# An antibody Fv interface with a VOC family protein

## The starting interface

The starting design was an antibody Fv set against a VOC family protein from Pseudomonadota. All structures and binding effects described here were computed, and none was measured.

Target sequence: MRIQGIYAALAATDIAVAEEFYTKLFDRGPDDRPMENLIQWRNVAGANIQIFKDGENAGSSLCTIVVPDMADARASLQAVGLRLSGEREGSFGKIAKLNDPDGNQITLAEPPR

Starting Fv: VH: QVQLVQSGAEVKKPGASVKVSCKASGYTFTGYFIHWVRQAPGQGLEWMGYIYPSSGSTSYHQNFKDRVTMTRDTSISTAYMELSRLRSDDTAVYYCARSVGEYSIRGPFGIWGQGTTVTVSS VL: DIVMSQSPSSLSASVGDRVTITCKSSQSLTLKNSGIAALAWYQQKPGKSPKLLIYWANTLQSGVPDRFSGSGSGTDFTLTISSLQPEDFATYYCQQSRLGYTFGQGTKLEIK

Predicted starting complex, target first:
């Protein structure tokens, strides 16, 4: 099987609300809107992410975002009104949580040095 | 002090429209969903819809979607709910309420306005 | 819409009693990955706005007395008042926010 790309999908109840949130998170608007209820970001650190309207599954999606520096990420997110929670540090490095508007869980991870 | 202050009571005739205001203070208005909930005399609570003031995005319950319009003016931190083609069974107290969580669509309603009584009678 | 059913519709109790009010949903309110139940409880006194008591099924809102507690998961939820006080005369509503927003029909609590 020849593959041209892979999209990880997050379910949302309201595409316009999700678009605003993920535009803040990724610091740019979506790259494509192939359908009325689907928005896409390509090449977010080499990954493709899409948001699809699905009220039944919204709030059950997981995503991990790897960052080089948790303090810089926190500051950047605070500047656009997003707040991290559950910050922990250990031998695994640093982690924090960020929920999207539907409660889909986004984990930020800073690898150990 | 976080609060929502609503416009005063209204008396309307069937077929008219009513526009209720909800002025927010003490927090970043654009960051929190505003919900509208009504309560007919002696009845329970009925969710009508929400607005997200940052984007202006709205979602309406199917029972109201063809008669309700929710708007906001971010320059004065105020949300509005307009209900058209009023009927006598629209007589109710109309509340605005703010979600507990910033940018969370799943909000329980942590802050409520004082309510606006709308009476629809001939 | 997810249907919310409260039981009982009304009850009378004495000061100091332990009171329980139940709420059942037509579908699970649990968000699978987070484990959060999208269920809240409100108190409403006559002529007043509703007041949030409990959210996420069991999290006590700031400023609410600890005699109030919530429990349950999935489709079955309970509000408990461990020692009823005179100011607890009110109507109580549960509310789901997993899919849309639906309130239970209310439970009127009368103090003897």
């Amino acid at each position: 099987m020849r593959i041209q790309g892979i999209y990880a999908a997050l379910a949302a109840t309201d595409i316009a609300v999700a678009e605003e949130f993920y535009t803040k998170l990724f610091d740019r608007g979506p790259d494509d809107r192939p359908m009325e209820n689907l928005i896409q970001w390509r090449n977010v650190a080499g990954a493709n992410i899409q948001i699809f309207k699905d009220g039944e599954n919204a709030g059950s999606s997981l995503c991990t975002i790897v960052v080089p520096d948790m303090a810089d990420a926190r500051a950047s997110l605070q500047a656009v009104g997003l707040r991290l929670s559950g910050e922990r540090e250990g031998s695994f490095g640093k982690i924090a949580k960020l929920n999207d508007p539907d409660g889909n869980q986004i984990t930020l991870a800073e690898p150990p040095r | 002090q976080v609060q929502l202050v609503q416009s005063g009571a209204e008396v309307k005739k069937p077929g008219a429209s009513v526009k209720v205001s909800c002025k927010a203070s003490g927090y970043t208005f654009t960051g929190y969903f505003i919900h509208w909930v009504r309560q007919a005399p002696g009845q329970g609570l009925e969710w009508m819809g929400y607005i997200y003031p940052s984007s202006g995005s709205t979602s309406y319950h199917q029972n109201f979607k063809d008669r309700v319009t929710m708007t906001r003016d971010t320059s004065i931190s105020t949300a509005y709910m307009e209900l058209s083609r009023l009927r006598s069974d629209d007589t109710a107290v109309y509340y605005c309420a703010r979600s507990v969580g910033e940018y969370s669509i799943r909000g329980p309603f942590g802050i409520w306005g004082q309510g606006t009584t709308v009476t629809v009678s001939s | 819409d997810i249907v919310m059913s409260q039981s009982p519709s009304s009850l009378s109790a004495s000061v100091g009693d332990r009171v329980t009010i139940t709420c059942k949903s037509s579908q699970s309110l649990t968000l699978k990955n987070s484990g959060i139940a999208a269920l809240a409880w409100y108190q409403q006194k006559p002529g007043k706005s509703p007041k949030l008591l409990i959210y996420w099924a069991n999290t006590l809102q700031s400023g609410v007395p600890d005699r109030f507690s919530g429990s349950g998961s999935g489709t079955d939820f309970t509000l408990t008042i461990s020692s009823l006080q005179p100011e607890d005369f009110a109507t109580y509503y549960c509310q789901q926010s997993r899919l849309g927003y639906t309130f239970g029909q209310g439970t009127k609590l009368e103090i003897k």

Binder residues are marked HC (heavy chain) or LC (light chain), and unmarked residues belong to the target. Numbering is sequential along each chain.

CDR-H2 faced an acidic patch, where HC Tyr50 and HC Ser57 hydrogen-bonded to Asp14, and HC Ser54 and HC Ser55 to the helical Glu20. HC Phe33 and HC Tyr52 covered nearby Val17. In CDR-H3, HC Tyr103 lay against Phe21 and Leu82, while HC Ile105 and HC Arg106 held the Pro101–Asp102 loop. LC Asn33 met Ser60 and Leu62, LC Arg98 bonded to the Glu56 backbone, and LC Leu99 rested on Gly55.

## CDR-L1 and the heavy-chain contacts around Glu20

Step 1 combined HC Phe33Ile/Tyr52Leu with LC Asn33Ala, giving an expected stronger binder that became the incumbent, the design on which further mutations were made. LC Ala33 exchanged the asparagine's bond to the Ser60 backbone for a main-chain bond with Gly59 and added contact with Asn104. The smaller side chain may have let the loop settle closer, although its effect was not isolated. HC Ile33 lost steady contact with Val17, whereas HC Leu52 retained Val17 and Glu20. HC Tyr103 shifted from Phe21 and Leu82 to Glu20 and Lys24.

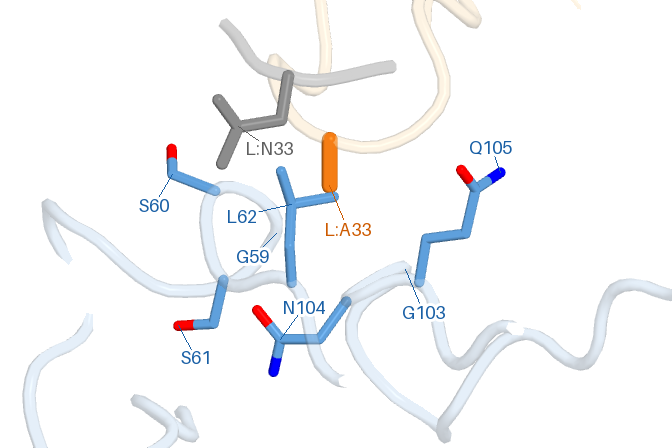
LC Asn33Ala beside Gly59, Ser60 and Asn104, with the old side chain gray, the new one orange and target residues blue. Each close-up shows one of several predicted models, with close polar atoms joined by dashes; the description keeps to bonds found in a majority of the models.

Step 2, HC Ser99Gly/Tyr103Asn with LC Ala33Asn, was expected to be a far weaker binder. No reliable pose emerged, so its contacts could not be read. It removed the ring lying against Glu20 and Lys24, and glycine may have loosened CDR-H3. LC Asn33 had been compatible with the starting pose, making that reversion an unlikely sole cause.

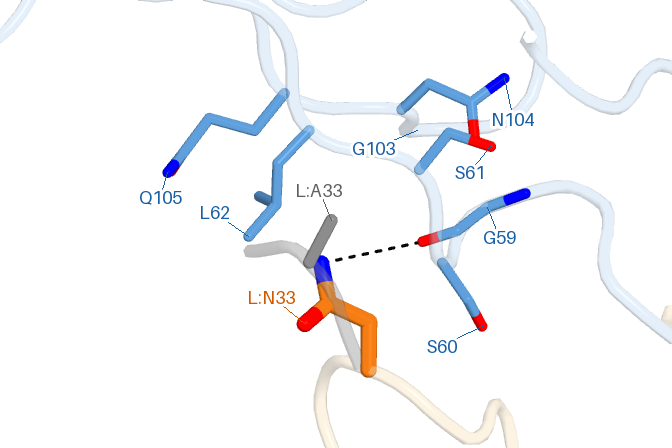
LC Ala33Asn near Gly59, Ser60 and Leu62.

## The helix and the Pro101–Asp102 loop

With HC Leu52Tyr/Ser55Val/Ser104Tyr/Arg106Lys, step 3 was expected to bind more strongly, and all four mutations were carried forward. The restored HC Tyr52 kept the packing on Val17 and Glu20 and added a hydrogen bond to Glu20, which a leucine side chain cannot offer. HC Lys106 preserved the salt bridge to Asp102 but gave up bonds to the Ala58 and Pro101 backbones. HC Val55 and HC Tyr104, like the serines before them, only grazed the target. HC Tyr103 left Glu20 for Phe21, Leu82 and Pro101, plausibly a better setting for its ring.

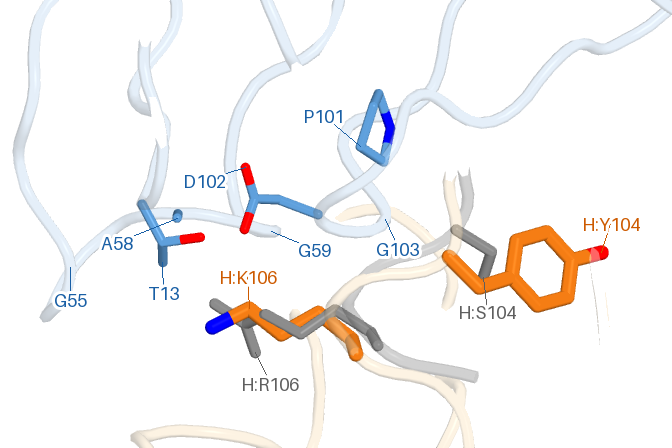
HC Ser104Tyr/Arg106Lys with Ala58, Pro101 and Asp102.

Step 4 paired HC Tyr52Trp with LC Ser34Tyr, and a much weaker binder was predicted. The complex could not be modelled with confidence. Tryptophan removed the hydroxyl suited to Glu20, while tyrosine may have crowded a site where LC Ser34 had only brushed Gly59, Asn99, Gly103 and Gln105.

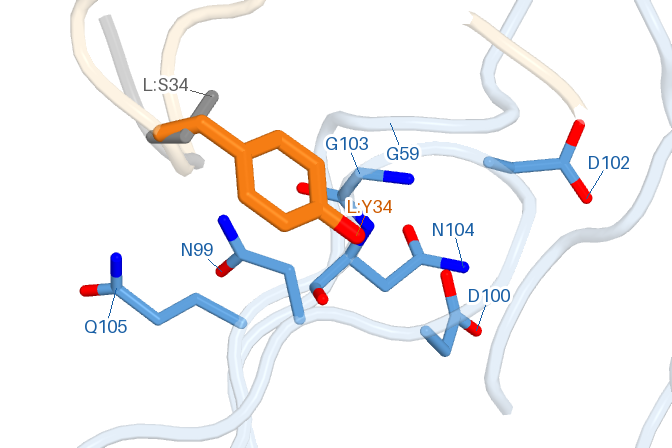
LC Ser34Tyr, laid onto the earlier pose, near Asn99, Gly103 and Gln105.

HC Ile33Thr/Tyr52Arg/Ser54Ile/Tyr103Phe, in step 5, also gave an expected far weaker binder. Its placement was uncertain. Isoleucine could not reproduce the side-chain bond from HC Ser54 to Glu20, and arginine, despite its complementary charge, may have covered Val17 less well than HC Tyr52. The other two mutations could also have contributed.

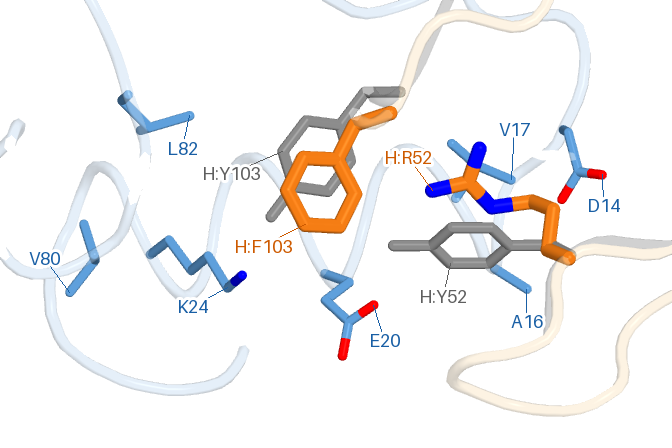
HC Tyr52Arg/Tyr103Phe, superimposed on the earlier pose, with Val17, Glu20 and Leu82.

Step 6 introduced HC Ser57Thr/Tyr103Asn and was expected to be a weaker binder than the incumbent. HC Thr57 gained packing against Ala16, but the short, polar HC Asn103 lost Phe21 and Leu82 and only skimmed Pro101. HC Lys106 traded its Asp102 salt bridge for a hydrogen bond to Thr13. These losses probably outweighed the new contacts.

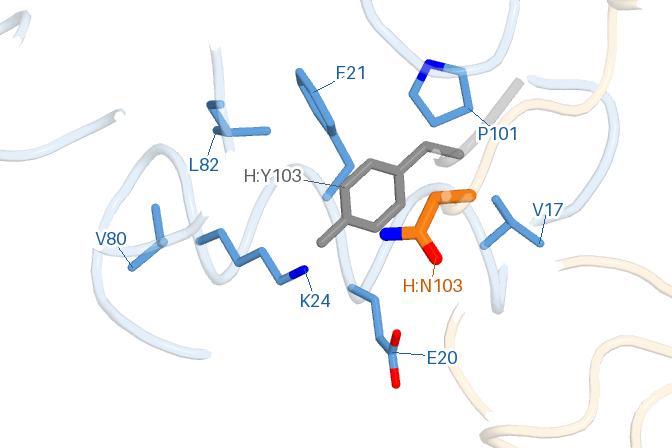
HC Tyr103Asn with Phe21, Leu82 and Pro101.

In step 7, HC Tyr104Met/Ile105Leu yielded an expected stronger binder and a new incumbent. HC Met104 remained at the fringe of Pro101. HC Leu105 kept the isoleucine's packing against Val17 and Pro101 and its main-chain bond with Pro101. Elsewhere, HC Ser57 gained a hydrogen bond to Asp14. Contacts at the mutated positions were essentially unchanged and did not explain the improvement.

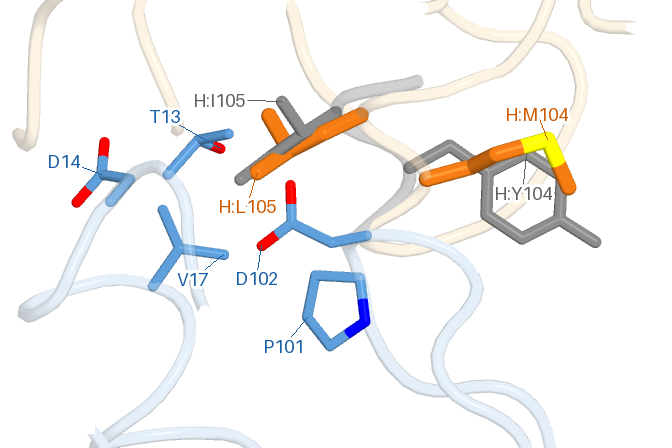
HC Tyr104Met/Ile105Leu beside Val17, Pro101 and Asp102.

## Asp14, Val17 and the light-chain flank

Step 8 joined HC Ser57Leu/Tyr103Ile/Leu105Tyr to LC Leu99Tyr, with the expectation of a far weaker binder. No dependable pose was found. The hydroxyl bonded to Asp14 was gone, as was the ring against Phe21 and Leu82. The two tyrosines may also have been too large for sites where leucines had met Val17, Pro101 and Gly55.

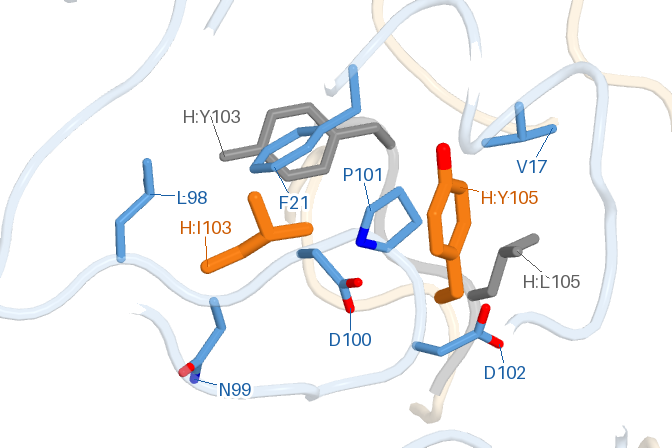
HC Tyr103Ile/Leu105Tyr, placed on the earlier pose, with Val17, Phe21 and Pro101.

For step 9, HC Ser57Gly/Leu105Val with LC Ser34Trp, predicted binding was again much weaker. The binding mode was unresolved. Possible causes included loss of the serine's bond to Asp14, valine's shorter reach toward Val17 and Pro101, and a bulky indole beside Gly103 and Gln105.

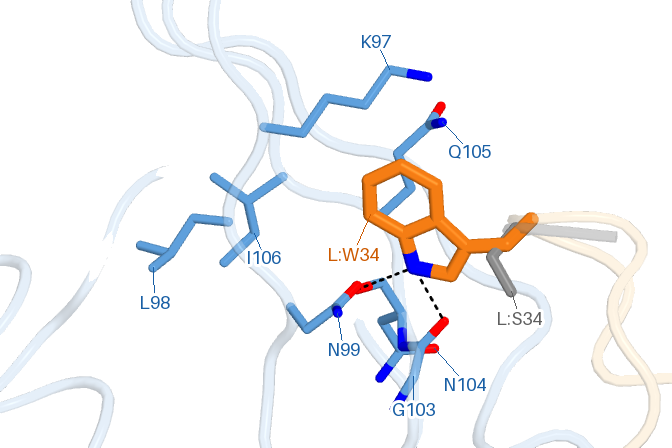
LC Ser34Trp near Asn99, Gly103 and Gln105.

Step 10 made HC Val55Tyr/Leu105Tyr and LC Leu99Ser, and was expected to be a much weaker binder. The Fv could not be positioned reliably. Aromatic rings replaced compact side chains against Glu20 and between Val17 and Pro101, which suggested crowding, while serine offered less surface to Gly55.

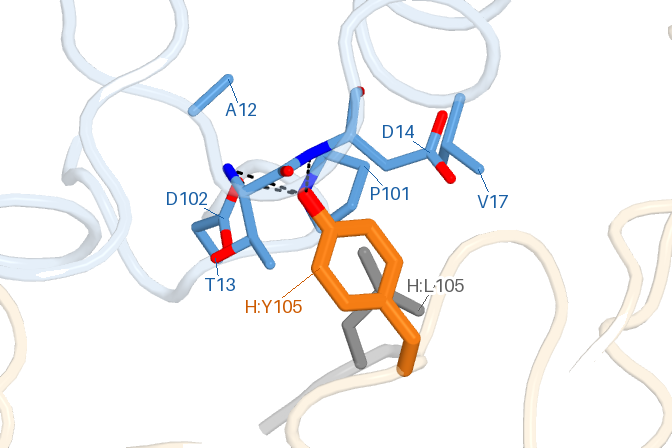
HC Leu105Tyr among Asp14, Val17 and Pro101.

## The Gly59–Ser60 loop and the Phe21–Leu82 patch

HC Ser54Thr and LC Ala33Pro made step 11 a far weaker binder in the prediction. HC Thr54 still touched Glu20 but no longer hydrogen-bonded to it, and HC Ser57 lost its bond to Asp14. LC Pro33 lost the main-chain bond with Gly59, consistent with proline's lack of an amide hydrogen, and LC Lys32 switched its backbone bond from Gly59 to Ser60. Packing apparently did not compensate for disturbed hydrogen bonding in both chains.

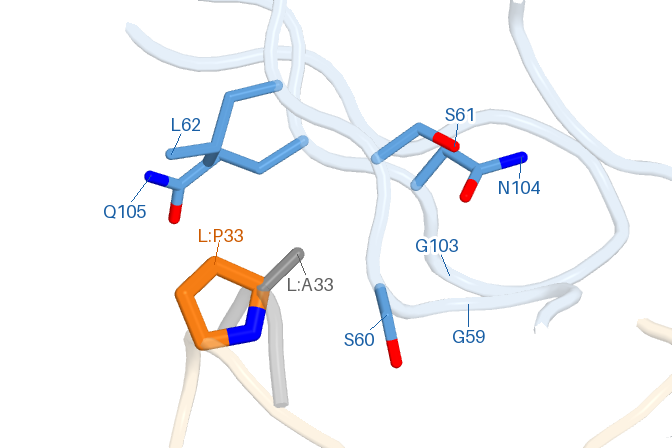
LC Ala33Pro with Gly59, Ser60, Leu62 and Gln105.

Step 12, HC Met104Phe with LC Gln27Lys/Lys32Ala, was expected to bind more weakly. HC Phe104 gained packing against Pro101 and Gly103, LC Lys27 formed a salt bridge with Glu56, and HC Tyr103 bonded to the Asn99 backbone. LC Ala32 retained the lysine's contacts with Gly59 and Ser60. The one evident loss was the bond from HC Ser57 to Asp14, so the contacts explained this result poorly.

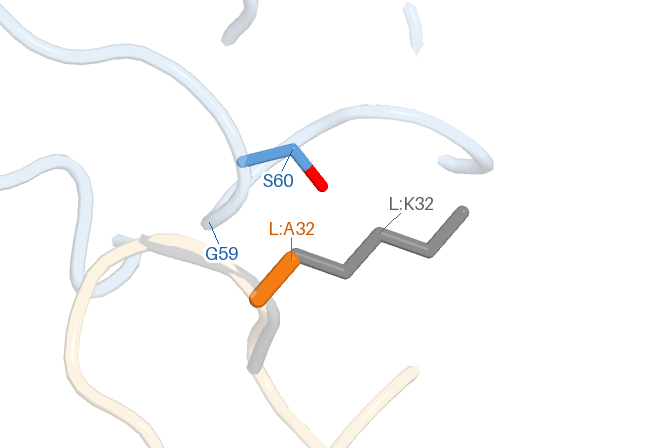
LC Lys32Ala beside Gly59 and Ser60.

Step 13 combined HC Ser54Thr/Tyr103Phe with LC Ala33Leu/Ser34Tyr, and a far weaker binder was expected. It gave no trustworthy complex. Enlarging two adjacent small residues may have kept CDR-L1 away from Gly59, while the heavy-chain mutations altered a partner of Glu20 and removed a hydroxyl from CDR-H3.

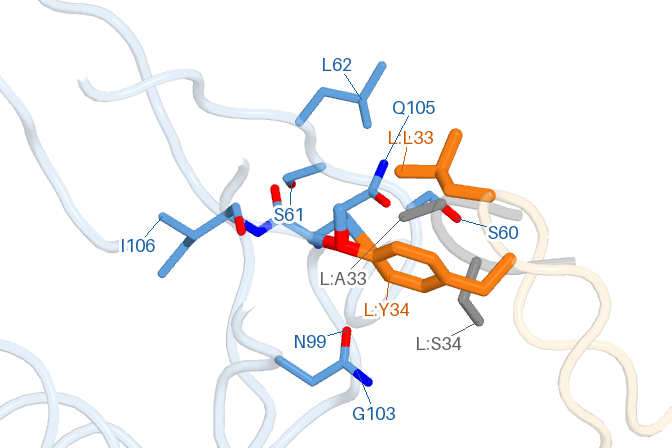
LC Ala33Leu/Ser34Tyr near Ser60, Leu62, Gly103 and Gln105.

In step 14, HC Val55Ser/Tyr103Asn produced an expected weaker binder. HC Ser55 gave up the valine's packing against Glu20 and scarcely reached Ala16. HC Asn103 lost Phe21 and Leu82, keeping only glancing contact with Lys24 and Pro101. Both mutations reduced nonpolar surface at the interface, a likely reason for the decline.

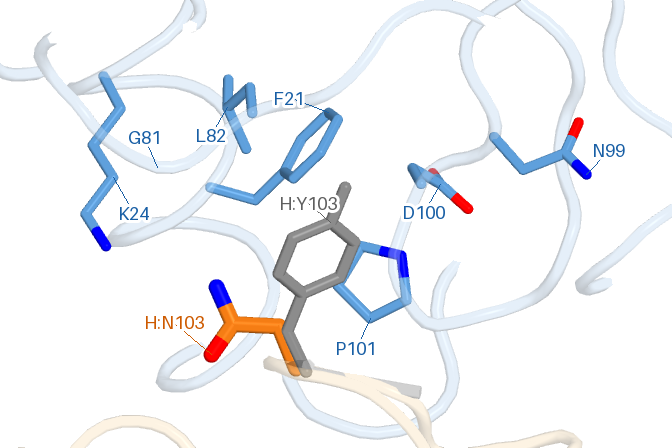
HC Tyr103Asn with Phe21, Lys24, Leu82 and Pro101.

Step 15, HC Tyr103Asn/Leu105Ile with LC Ala38Leu, was expected to be a much weaker binder. HC Asn103 held Pro101 but not Phe21 or Leu82, whereas HC Ile105 preserved the leucine's contacts. HC Lys106 lost its salt bridge. LC Leu38, like the alanine, made no steady target contact, yet LC Lys32 released Gly59 and Ser60 as its neighbors gained packing. The larger side chain may have reshaped CDR-L1 indirectly.

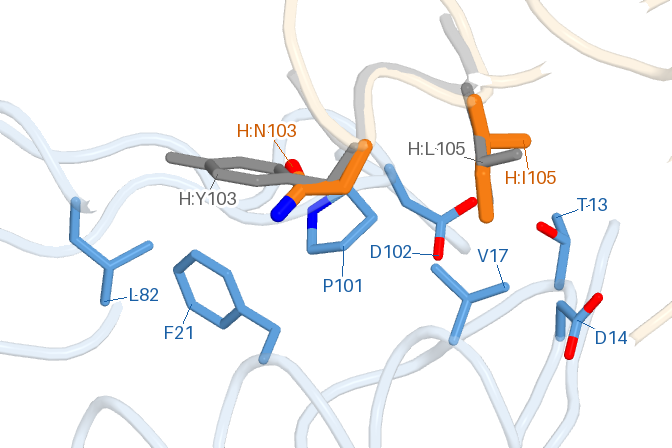
HC Tyr103Asn/Leu105Ile with Val17, Phe21, Leu82 and Pro101.

## The interface as a whole

The best design was the incumbent from step 7, carrying HC Phe33Ile/Ser55Val/Ser104Met/Ile105Leu/Arg106Lys and LC Asn33Ala. It was expected to be a far stronger binder than the starting Fv, and its interface was predicted with confidence.

Final Fv: VH: QVQLVQSGAEVKKPGASVKVSCKASGYTFTGYIIHWVRQAPGQGLEWMGYIYPSVGSTSYHQNFKDRVTMTRDTSISTAYMELSRLRSDDTAVYYCARSVGEYMLKGPFGIWGQGTTVTVSS VL: DIVMSQSPSSLSASVGDRVTITCKSSQSLTLKASGIAALAWYQQKPGKSPKLLIYWANTLQSGVPDRFSGSGSGTDFTLTISSLQPEDFATYYCQQSRLGYTFGQGTKLEIK

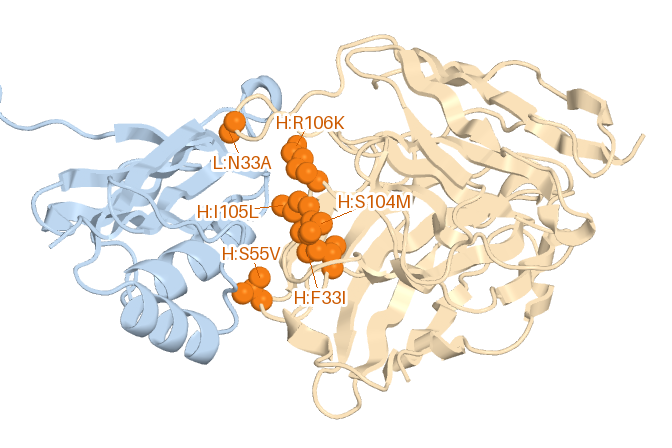
The final complex, with the target pale blue, the binder pale orange and side chains that differ from the start as orange spheres.

Every step changed several residues, so preferences at single positions remained inferences. At the acidic patch, the predictions favored hydroxyl donors: HC Tyr50 and HC Ser57 for Asp14, and HC Tyr52 and HC Ser54 for Glu20, with HC Val55 packed alongside. In CDR-H3 they favored HC Tyr103 across Phe21, Leu82 and Pro101, an aliphatic HC Leu105 between Val17 and Pro101, and a positive HC Lys106 at Asp102. The favored light chain bonded to Gly59 through the backbones of LC Lys32 and a small LC Ala33, with LC Arg98 at the Glu56 backbone and LC Leu99 on Gly55.

The predictions disfavored combinations that replaced HC Tyr103, HC Ser54, HC Ser57 or LC Leu99. The same held for those with tryptophan or arginine at HC 52, tyrosine or valine at HC 105, proline or leucine at LC 33, or an aromatic residue at LC 34. Overall, they favored keeping the hydroxyl bonds, the CDR-H3 packing and a compact CDR-L1 over adding bulk or peripheral contacts.